# Fitting a minibinder to a Devosia hemerythrin domain

A phenylalanine ring sits among charged, polar and aliphatic side chains on a mostly helical face of the target, a hemerythrin domain-containing protein from Devosia. A 66-residue minibinder lays two helices against this site.

Target sequence: MIGDSTFKALNDCYLRLLSTCDALEAVADALPGPVAADHCRALASATLGIVAETHKIEEQVLLPALAASTRQELRLVAERLRQEHAFDSLTAMEIDDALGSLADGRPSLSADAIGYLLRSFFESVRRHVHAEQDLILLISNENSSGRHHH

Starting binder: NEARIEVLQYRIRFAIRVIRRRLRAAANGDTDDEYYGAGGYSPDDLREDLEALARLIDMLIEALEA

Co-folded model of the target and the binder:
């Protein structure tokens, strides 16, 4: 399958991103209780990094594959995903700021608001990752089904 | 609902601060931002940031109408 090693790298990013979501959920569940400052800082940095890495790989492989499709609905998905990347990138920066402020003992948001921010992010990311995994399968099946118009 | 509104207000202020920072860097010819490289902060980058900001504003309006 063409792009096999590249989709493997993207799937590895998805696993790391989902693992990060699990860690963010644990923090949200612990609030308003104490969360270790070093943990908050490490998680904030990891979240920012994995979001950026995943978006970079998606823009290199997934979005071009969708944009090159002969089906308009897939080309529209590529545009929607690009917009989601900008939104999610801002959210990751917000999480980094919020968790950093919490770690500094000077939270920028109430504990309820930090919890809400974290939940809105990891719930959205989980949903998007599953949808994107489905798109990868669709593209893979489309390329193999028909063996097609050579 | 009050936590949702608090978060959305914070997010809007944060997004505005990020966009203003990026616009100032672009206006000054600052190449220190390796994320945008030599091309800098493009009109497409700005459009995407403004669309994200607009989405946050729509979410706040929705939350206030609930």
């Amino acid at each position: 399958m063409i792009g096999d090693s590249t989709f493997k790298a993207l799937n590895d990013c998805y696993l790391r991103l989902l693992s990060t979501c699990d860690a963010l959920e644990a923090v949200a569940d612990a609030l308003p209780g104490p969360v270790a400052a070093d943990h908050c800082r490490a998680l904030a940095s990891a979240t920012l990094g994995i979001v950026a890495e995943t978006h970079k790989i998606e823009e290199q492989v997934l979005l071009p594959a969708l944009a090159a499709s002969t089906r308009q609905e897939l080309r529209l998905v590529a545009e929607r995903l690009r917009q989601e990347h900008a939104f999610d990138s801002l959210t990751a920066m917000e999480i980094d700021d919020a968790l950093g402020s919490l770690a500094d003992g000077r939270p920028s948001l109430s504990a309820d608001a930090i919890g809400y921010l974290l939940r809105s992010f990891f719930e959205s990311v989980r949903r998007h990752v599953h949808a994107e995994q489905d798109l990868i399968l669709l593209i893979s099946n489309e390329n193999s089904s028909g063996r097609h118009h050579h | 609902n009050e936590a949702r509104i608090e978060v959305l207000q914070y997010r809007i202020r944060f997004a505005i601060r990020v966009i203003r920072r990026r616009l100032r860097a672009a206006a000054n010819g600052d190449t220190d931002d390796e994320y945008y490289g030599a091309g800098g902060y493009s009109p497409d980058d700005l459009r995407e940031d403004l669309e994200a900001l607009a989405r946050l504003i729509d979410m706040l309006i929705e939350a206030l109408e609930a």

The binder's first helix runs along the target's Met93, Glu94, Asp97 and Tyr116, while its second covers that ring, Phe87. Each step swaps binder residues in the best design so far and is compared with that design. All structures and binding effects here are computed, not measured.

## Arg4 to Lys, Glu51 to Asp, Arg55 to Asn

What's the binding verdict on these three swaps? Unfavorable: weaker predicted binding. On the first helix, Lys4 still rests against the target's Tyr116. On the second, the shorter Asp51 and Asn55 appear unable to reach the target, losing a hydrogen bond to Gln83, a salt bridge to Glu84 and contact with Phe87.

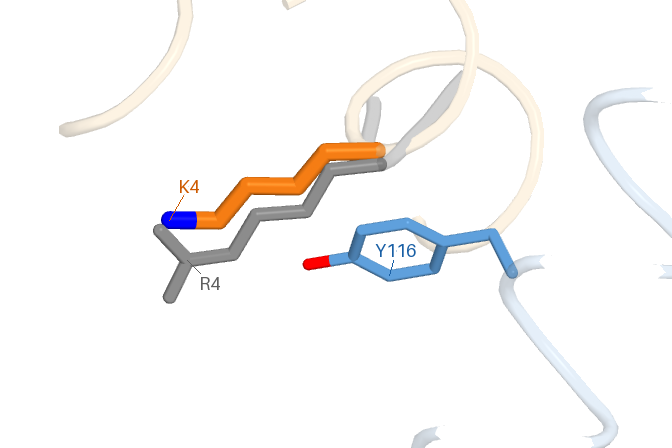
Arg4 to Lys beside target Tyr116, with the old side chain gray, the new one orange and the target blue. Dashes in these pictures mark polar contacts in a single prediction; a bond that most other predictions lack is treated as absent in the text.

## Glu51 to Lys

Is the interaction likely to be reinforced by Glu51 to Lys? No, it is predicted to be undermined. Glutamate hydrogen-bonds to the target's Gln83, whereas lysine only grazes it, perhaps because its amine cannot take over as an acceptor.

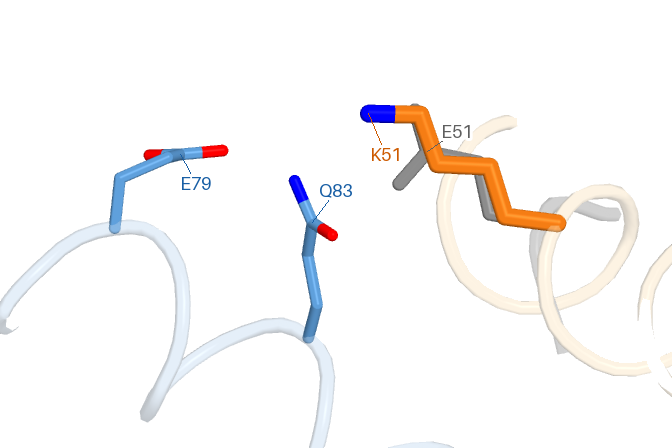
Glu51 to Lys near target Glu79 and Gln83.

## Arg11 to Glu, Phe14 to Leu, Glu51 to Arg

Could this trio cost the binder some of its grip? Yes, the predicted grip loosens greatly, and no reliable bound arrangement emerges. Arg11 normally pairs with the target's Glu94, and Phe14 covers its Met93, Glu94 and Asp97. Charge repulsion between Glu11 and Glu94 is plausible, though any of the swaps may contribute.

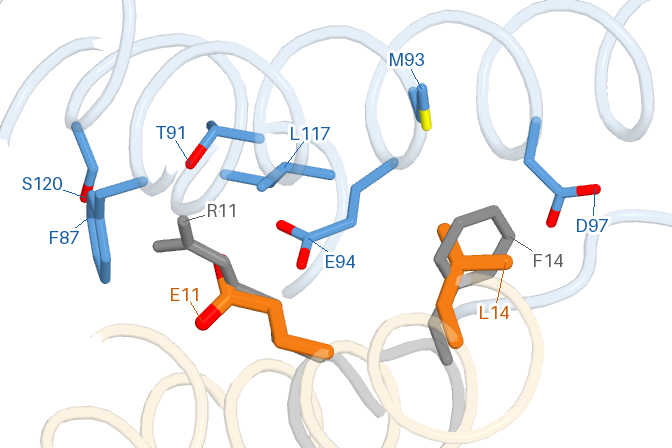
Arg11 to Glu and Phe14 to Leu, with target Thr91, Met93, Glu94 and Asp97.

## Arg4 to Glu, Arg17 to Lys, Tyr41 to Glu

What is the expected affinity change for this variant? None to speak of, so it is not kept. Glu4 stays against the target's Tyr116 and adds a hydrogen bond, while binder positions 17 and 41 have no lasting contact before or after. Elsewhere, a contact with target Ala86 appears as others with Leu90 and Gln83 fade.

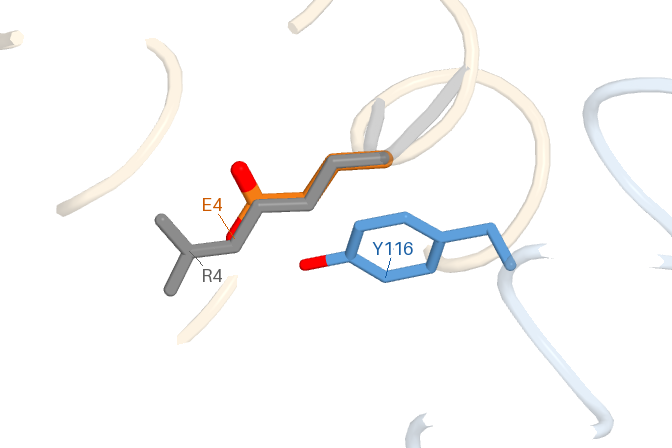
Arg4 to Glu beside target Tyr116.

## Arg4 to Lys, Tyr10 to Phe, Arg55 to Val

Is this variant predicted to strengthen or weaken binding? It is predicted to weaken it. Lys4 keeps its contact, but Phe10, lacking a hydroxyl, loses hydrogen bonds to the target's Asp97 and Glu94 backbone. Val55 gives up the salt bridge to target Glu84 and only skims Phe87. Either loss could matter.

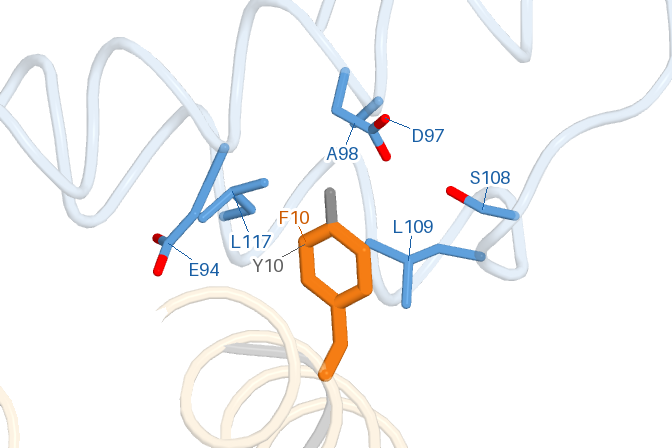
Tyr10 to Phe among target Glu94, Asp97 and Leu109.

## Glu6 to Trp, Val7 to Asp, Arg11 to Val

A quick check on these first-helix swaps: gain, loss, or wash? A large predicted loss, with no dependable placement of the binder. The original residues hydrogen-bond to the target's Ser110, lie against its Tyr116 and Leu117, and pair with its Glu94, respectively. Removing polar partners while putting a charge beside nonpolar surface probably disrupts that fit.

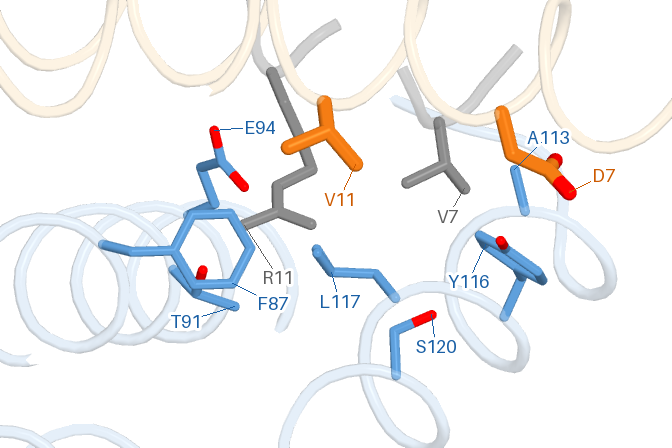
Arg11 to Val and Val7 to Asp, with target Glu94, Tyr116 and Leu117.

## Arg22 to Thr, Glu51 to Asp, Arg55 to Tyr

What's the verdict on this combination? Unfavorable: modelled binding is weaker. Tyr55 still leans on the target's Phe87 but has no charge to offer Glu84. Asp51 loses the bond to target Gln83, and Thr22 drops a faint contact with Met93. The starting binder remains the best design so far.

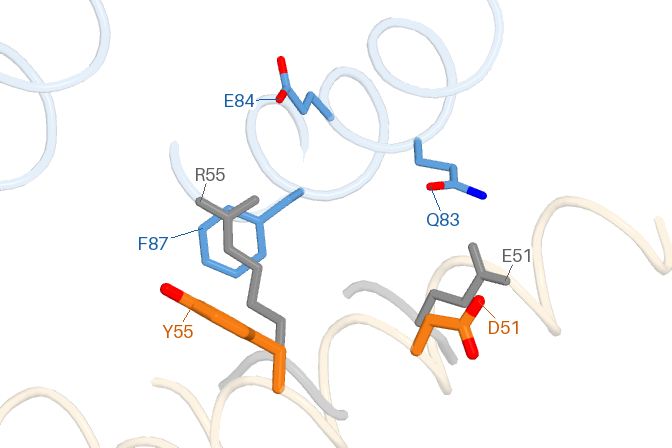
Arg55 to Tyr and Glu51 to Asp, with target Gln83, Glu84 and Phe87.

## Val7 to Ala, Gly39 to Glu, Ala52 to Arg

Are these swaps likely to reinforce the interaction? Yes, it is predicted to be reinforced, and all three carry forward. Where Ala52 touches only the target's Phe87, Arg52 reaches from the second helix to Leu90, hydrogen-bonds to Thr91 and forms a salt bridge with Glu94. Ala7 keeps target Tyr116 but releases Leu117, which the binder's Tyr10 now meets. Glu39, in a loop, has no stable partner.

The new arginine plausibly outweighs the contacts lost by the binder's Glu51, Arg55 and Leu56, but no variant tests it alone.

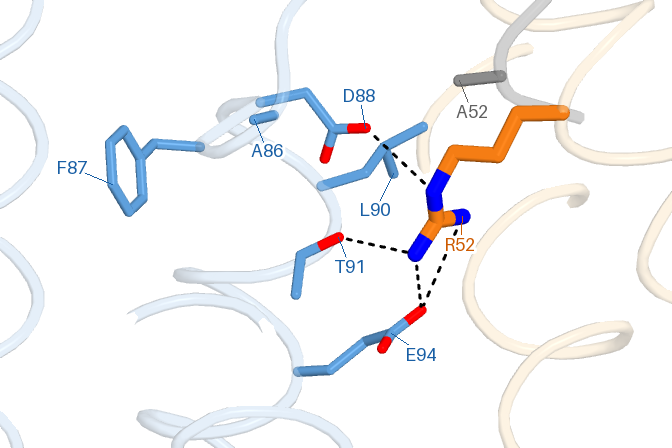
Ala52 to Arg among target Phe87, Leu90, Thr91 and Glu94.

## Phe14 to Lys

Could Phe14 to Lys cost the binder some grip? Yes, the modelled grip loosens sharply. Lysine retains contact with the target's Met93 and Glu94 but not Asp97, and the binder's Val18 leaves target Leu90 and Met93. A broad ring seems to seat this stretch of helix better than a flexible, charged chain.

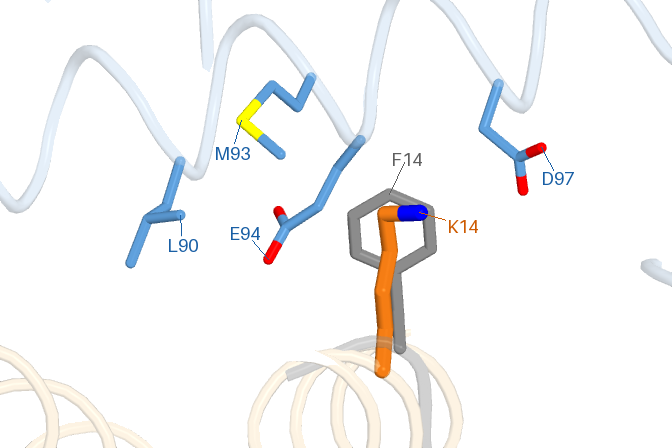
Phe14 to Lys, with target Leu90, Met93, Glu94 and Asp97.

## Glu6 to Tyr, Tyr10 to Met, Ala15 to Ile

What affinity change is expected here? A large decrease, and the binder's position becomes uncertain. Methionine cannot reproduce Tyr10's hydrogen bonds to the target's Glu94 and Asp97, and replacing Glu6 removes the carboxylate that holds target Ser110. Isoleucine also adds bulk where Ala15 brushes target Leu90. Their separate effects are unknown.

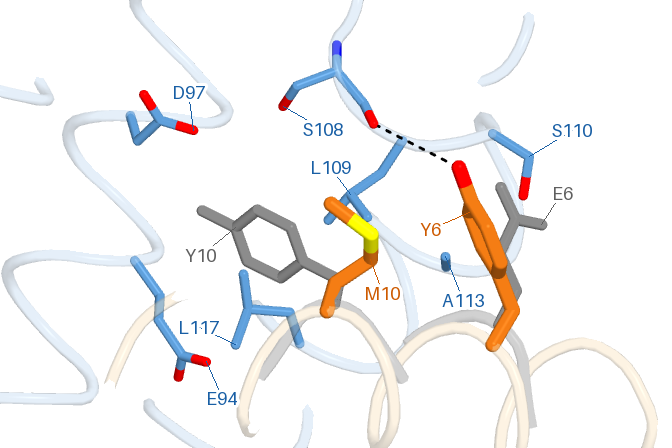
Tyr10 to Met and Glu6 to Tyr, with target Glu94, Asp97 and Ser110.

## Arg4 to Ile, Arg22 to Asp, Tyr35 to Leu

Is this set predicted to strengthen or weaken binding? To weaken it considerably. Ile4 touches the target's Tyr116 without arginine's hydrogen bond, Asp22 loses light contacts with target Leu90 and Met93, and loop residue 35 moves from target Ser89 to Met93. The binder's Val18 also disengages, and Arg52 loses its bond to target Thr91. No single change clearly explains so large a drop.

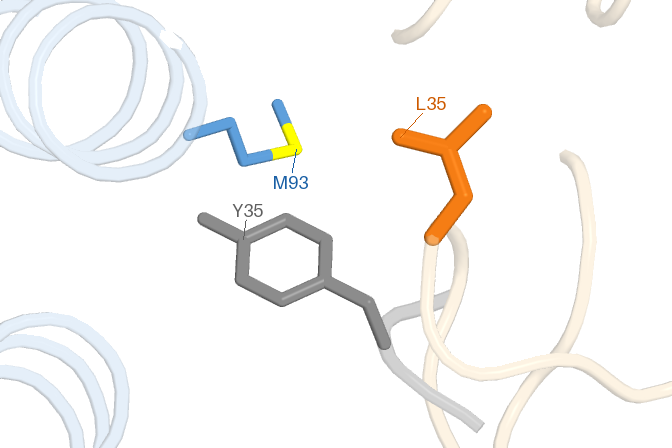
Tyr35 to Leu near target Met93, with the old binder laid onto the new pose.

## Arg11 to Tyr

Gain, loss, or wash for Arg11 to Tyr? A large computed loss, with no trustworthy docked structure. Arginine lies along the target's Leu117 and forms a salt bridge with Glu94. A rigid, neutral ring probably cannot do both jobs.

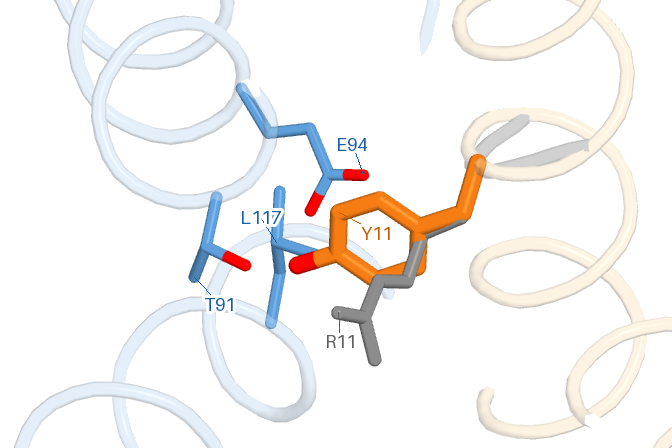
Arg11 to Tyr laid onto the earlier design's pose, with target Thr91, Glu94 and Leu117.

## Arg11 to His

What's the binding verdict on Arg11 to His? Unfavorable: much weaker predicted binding. Histidine touches the target's Leu117 and even hydrogen-bonds to Glu94, but the salt bridge disappears and the binder shifts. Together with the tyrosine result, this suggests that position 11 needs reach and positive charge.

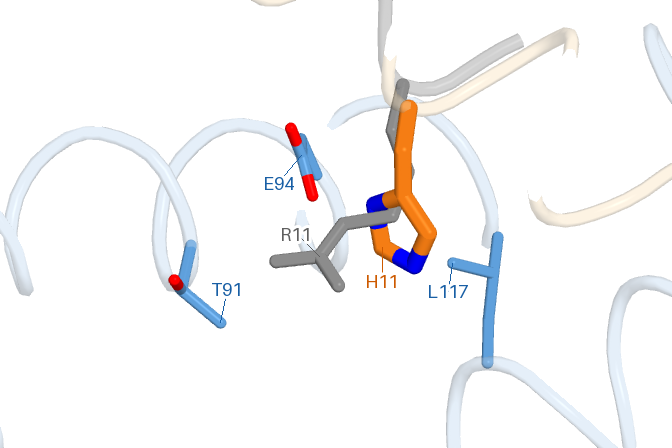
Arg11 to His among target Thr91, Glu94 and Leu117.

## Ala3 to Met, Tyr10 to Ala, Arg21 to Met

Is the interaction likely to be reinforced by this trio? No, it is predicted to be severely undermined, leaving the binding mode unresolved. Ala3 normally touches the target's Asp112, and Arg21 has no regular partner. Removing Tyr10's ring and hydroxyl is the likeliest cause, although that swap is not isolated.

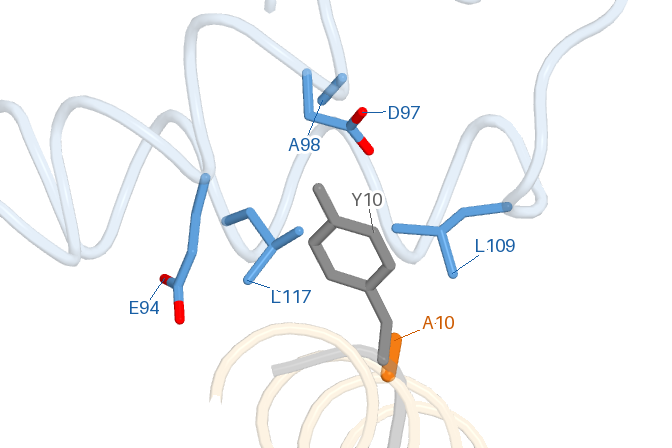
Tyr10 to Ala, with target Glu94, Asp97, Leu109 and Leu117.

## Glu48 to Leu

Could Glu48 to Leu cost the binder some grip? No, the predicted grip tightens, and the swap is kept. On the second helix, glutamate hardly reaches the target's Gln83, whereas leucine nestles against Arg82, Gln83 and Ala86. Their carbon atoms likely offer a nonpolar ledge.

Nearby, the binder's Asp44 and Arg47 gain salt bridges to target Arg82 and Glu79, respectively, although Arg47 also approaches Arg82's positive charge.

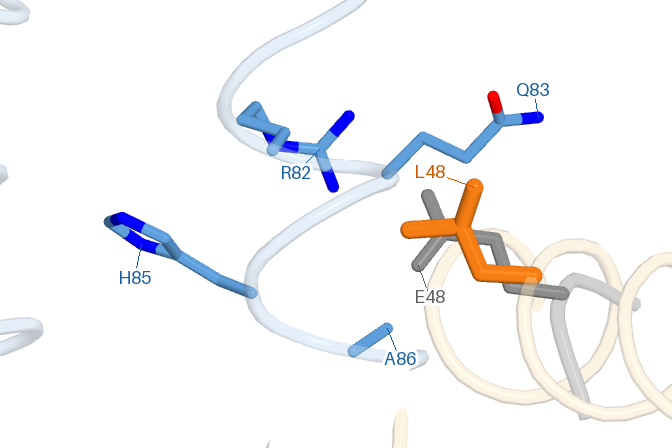
Glu48 to Leu beside target Arg82, Gln83 and Ala86.

## Arg4 to Glu, Phe14 to Lys, Ala38 to Leu

What is the expected affinity change for these swaps? A decrease. Glu4 adds a hydrogen bond to the target's Tyr116, Lys14 adds a salt bridge to its Asp97, and loop residue Leu38 stays unengaged. However, the binder's Tyr10 loses its bond to Asp97, and Val18 and Glu51 also lose contacts. Lysine may compete with Tyr10, so a new salt bridge need not be a net gain.

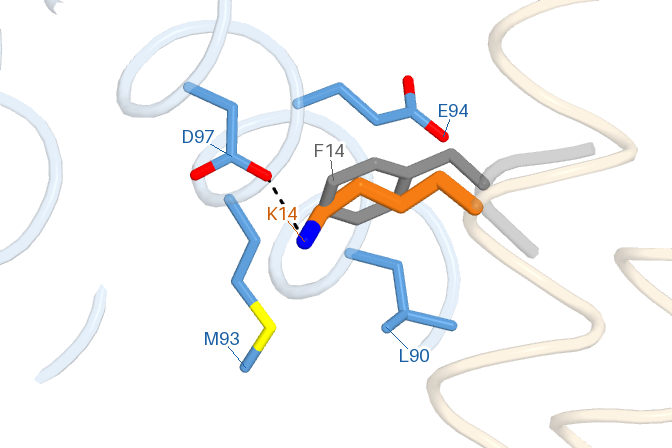
Phe14 to Lys near target Met93, Glu94 and Asp97.

## Glu6 to Pro, Tyr10 to Glu, Asp44 to Val

Is this variant predicted to strengthen or weaken binding? To weaken it greatly. The binder sits differently, and all three positions lose their target partners, including Ser110, Asp97 and Arg82. Proline may distort the first helix, Glu10 may be repelled by the acidic patch, and valine cannot form a salt bridge.

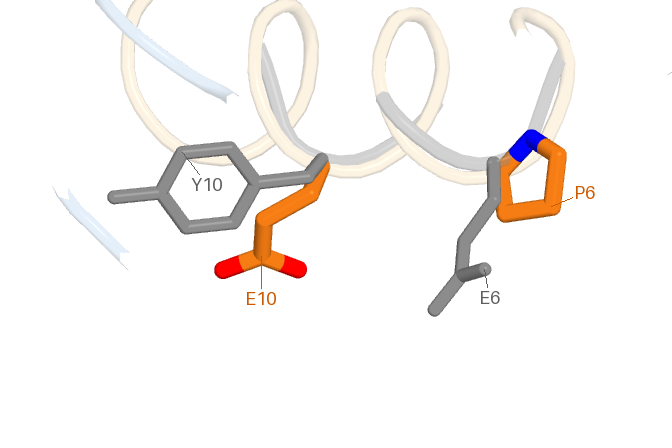
Tyr10 to Glu and Glu6 to Pro, with the old binder laid onto the new pose.

## The resulting design and what the target wants

The best design overall carries Val7 to Ala, Gly39 to Glu, Glu48 to Leu and Ala52 to Arg. It is predicted to bind far better than the start, with a confidently modelled interface.

Final binder: NEARIEALQYRIRFAIRVIRRRLRAAANGDTDDEYYGAEGYSPDDLRLDLERLARLIDMLIEALEA

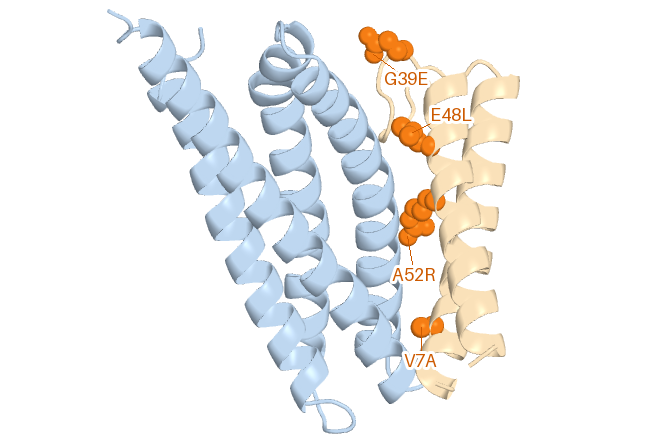
The final complex, with the target pale blue, the binder pale orange and side chains that differ from the start as orange spheres.

The predictions favor surrounding the target's Glu94 with long, positive side chains at binder positions 11 and 52, with the clearest evidence for Arg11. They also favor tyrosine at 10, bonding to target Asp97 and the Glu94 backbone, and phenylalanine at 14 with nonpolar Val18 over the target's Met93. At one end, the binder's Glu6 holds target Ser110. At the other, leucine at 48 suits the ledge by target Ala86, supported by acidic Asp44.

The predictions argue against neutral or acidic residues at 11, lysine at 14 or 51, and combinations that strip Tyr10 of its ring or hydroxyl.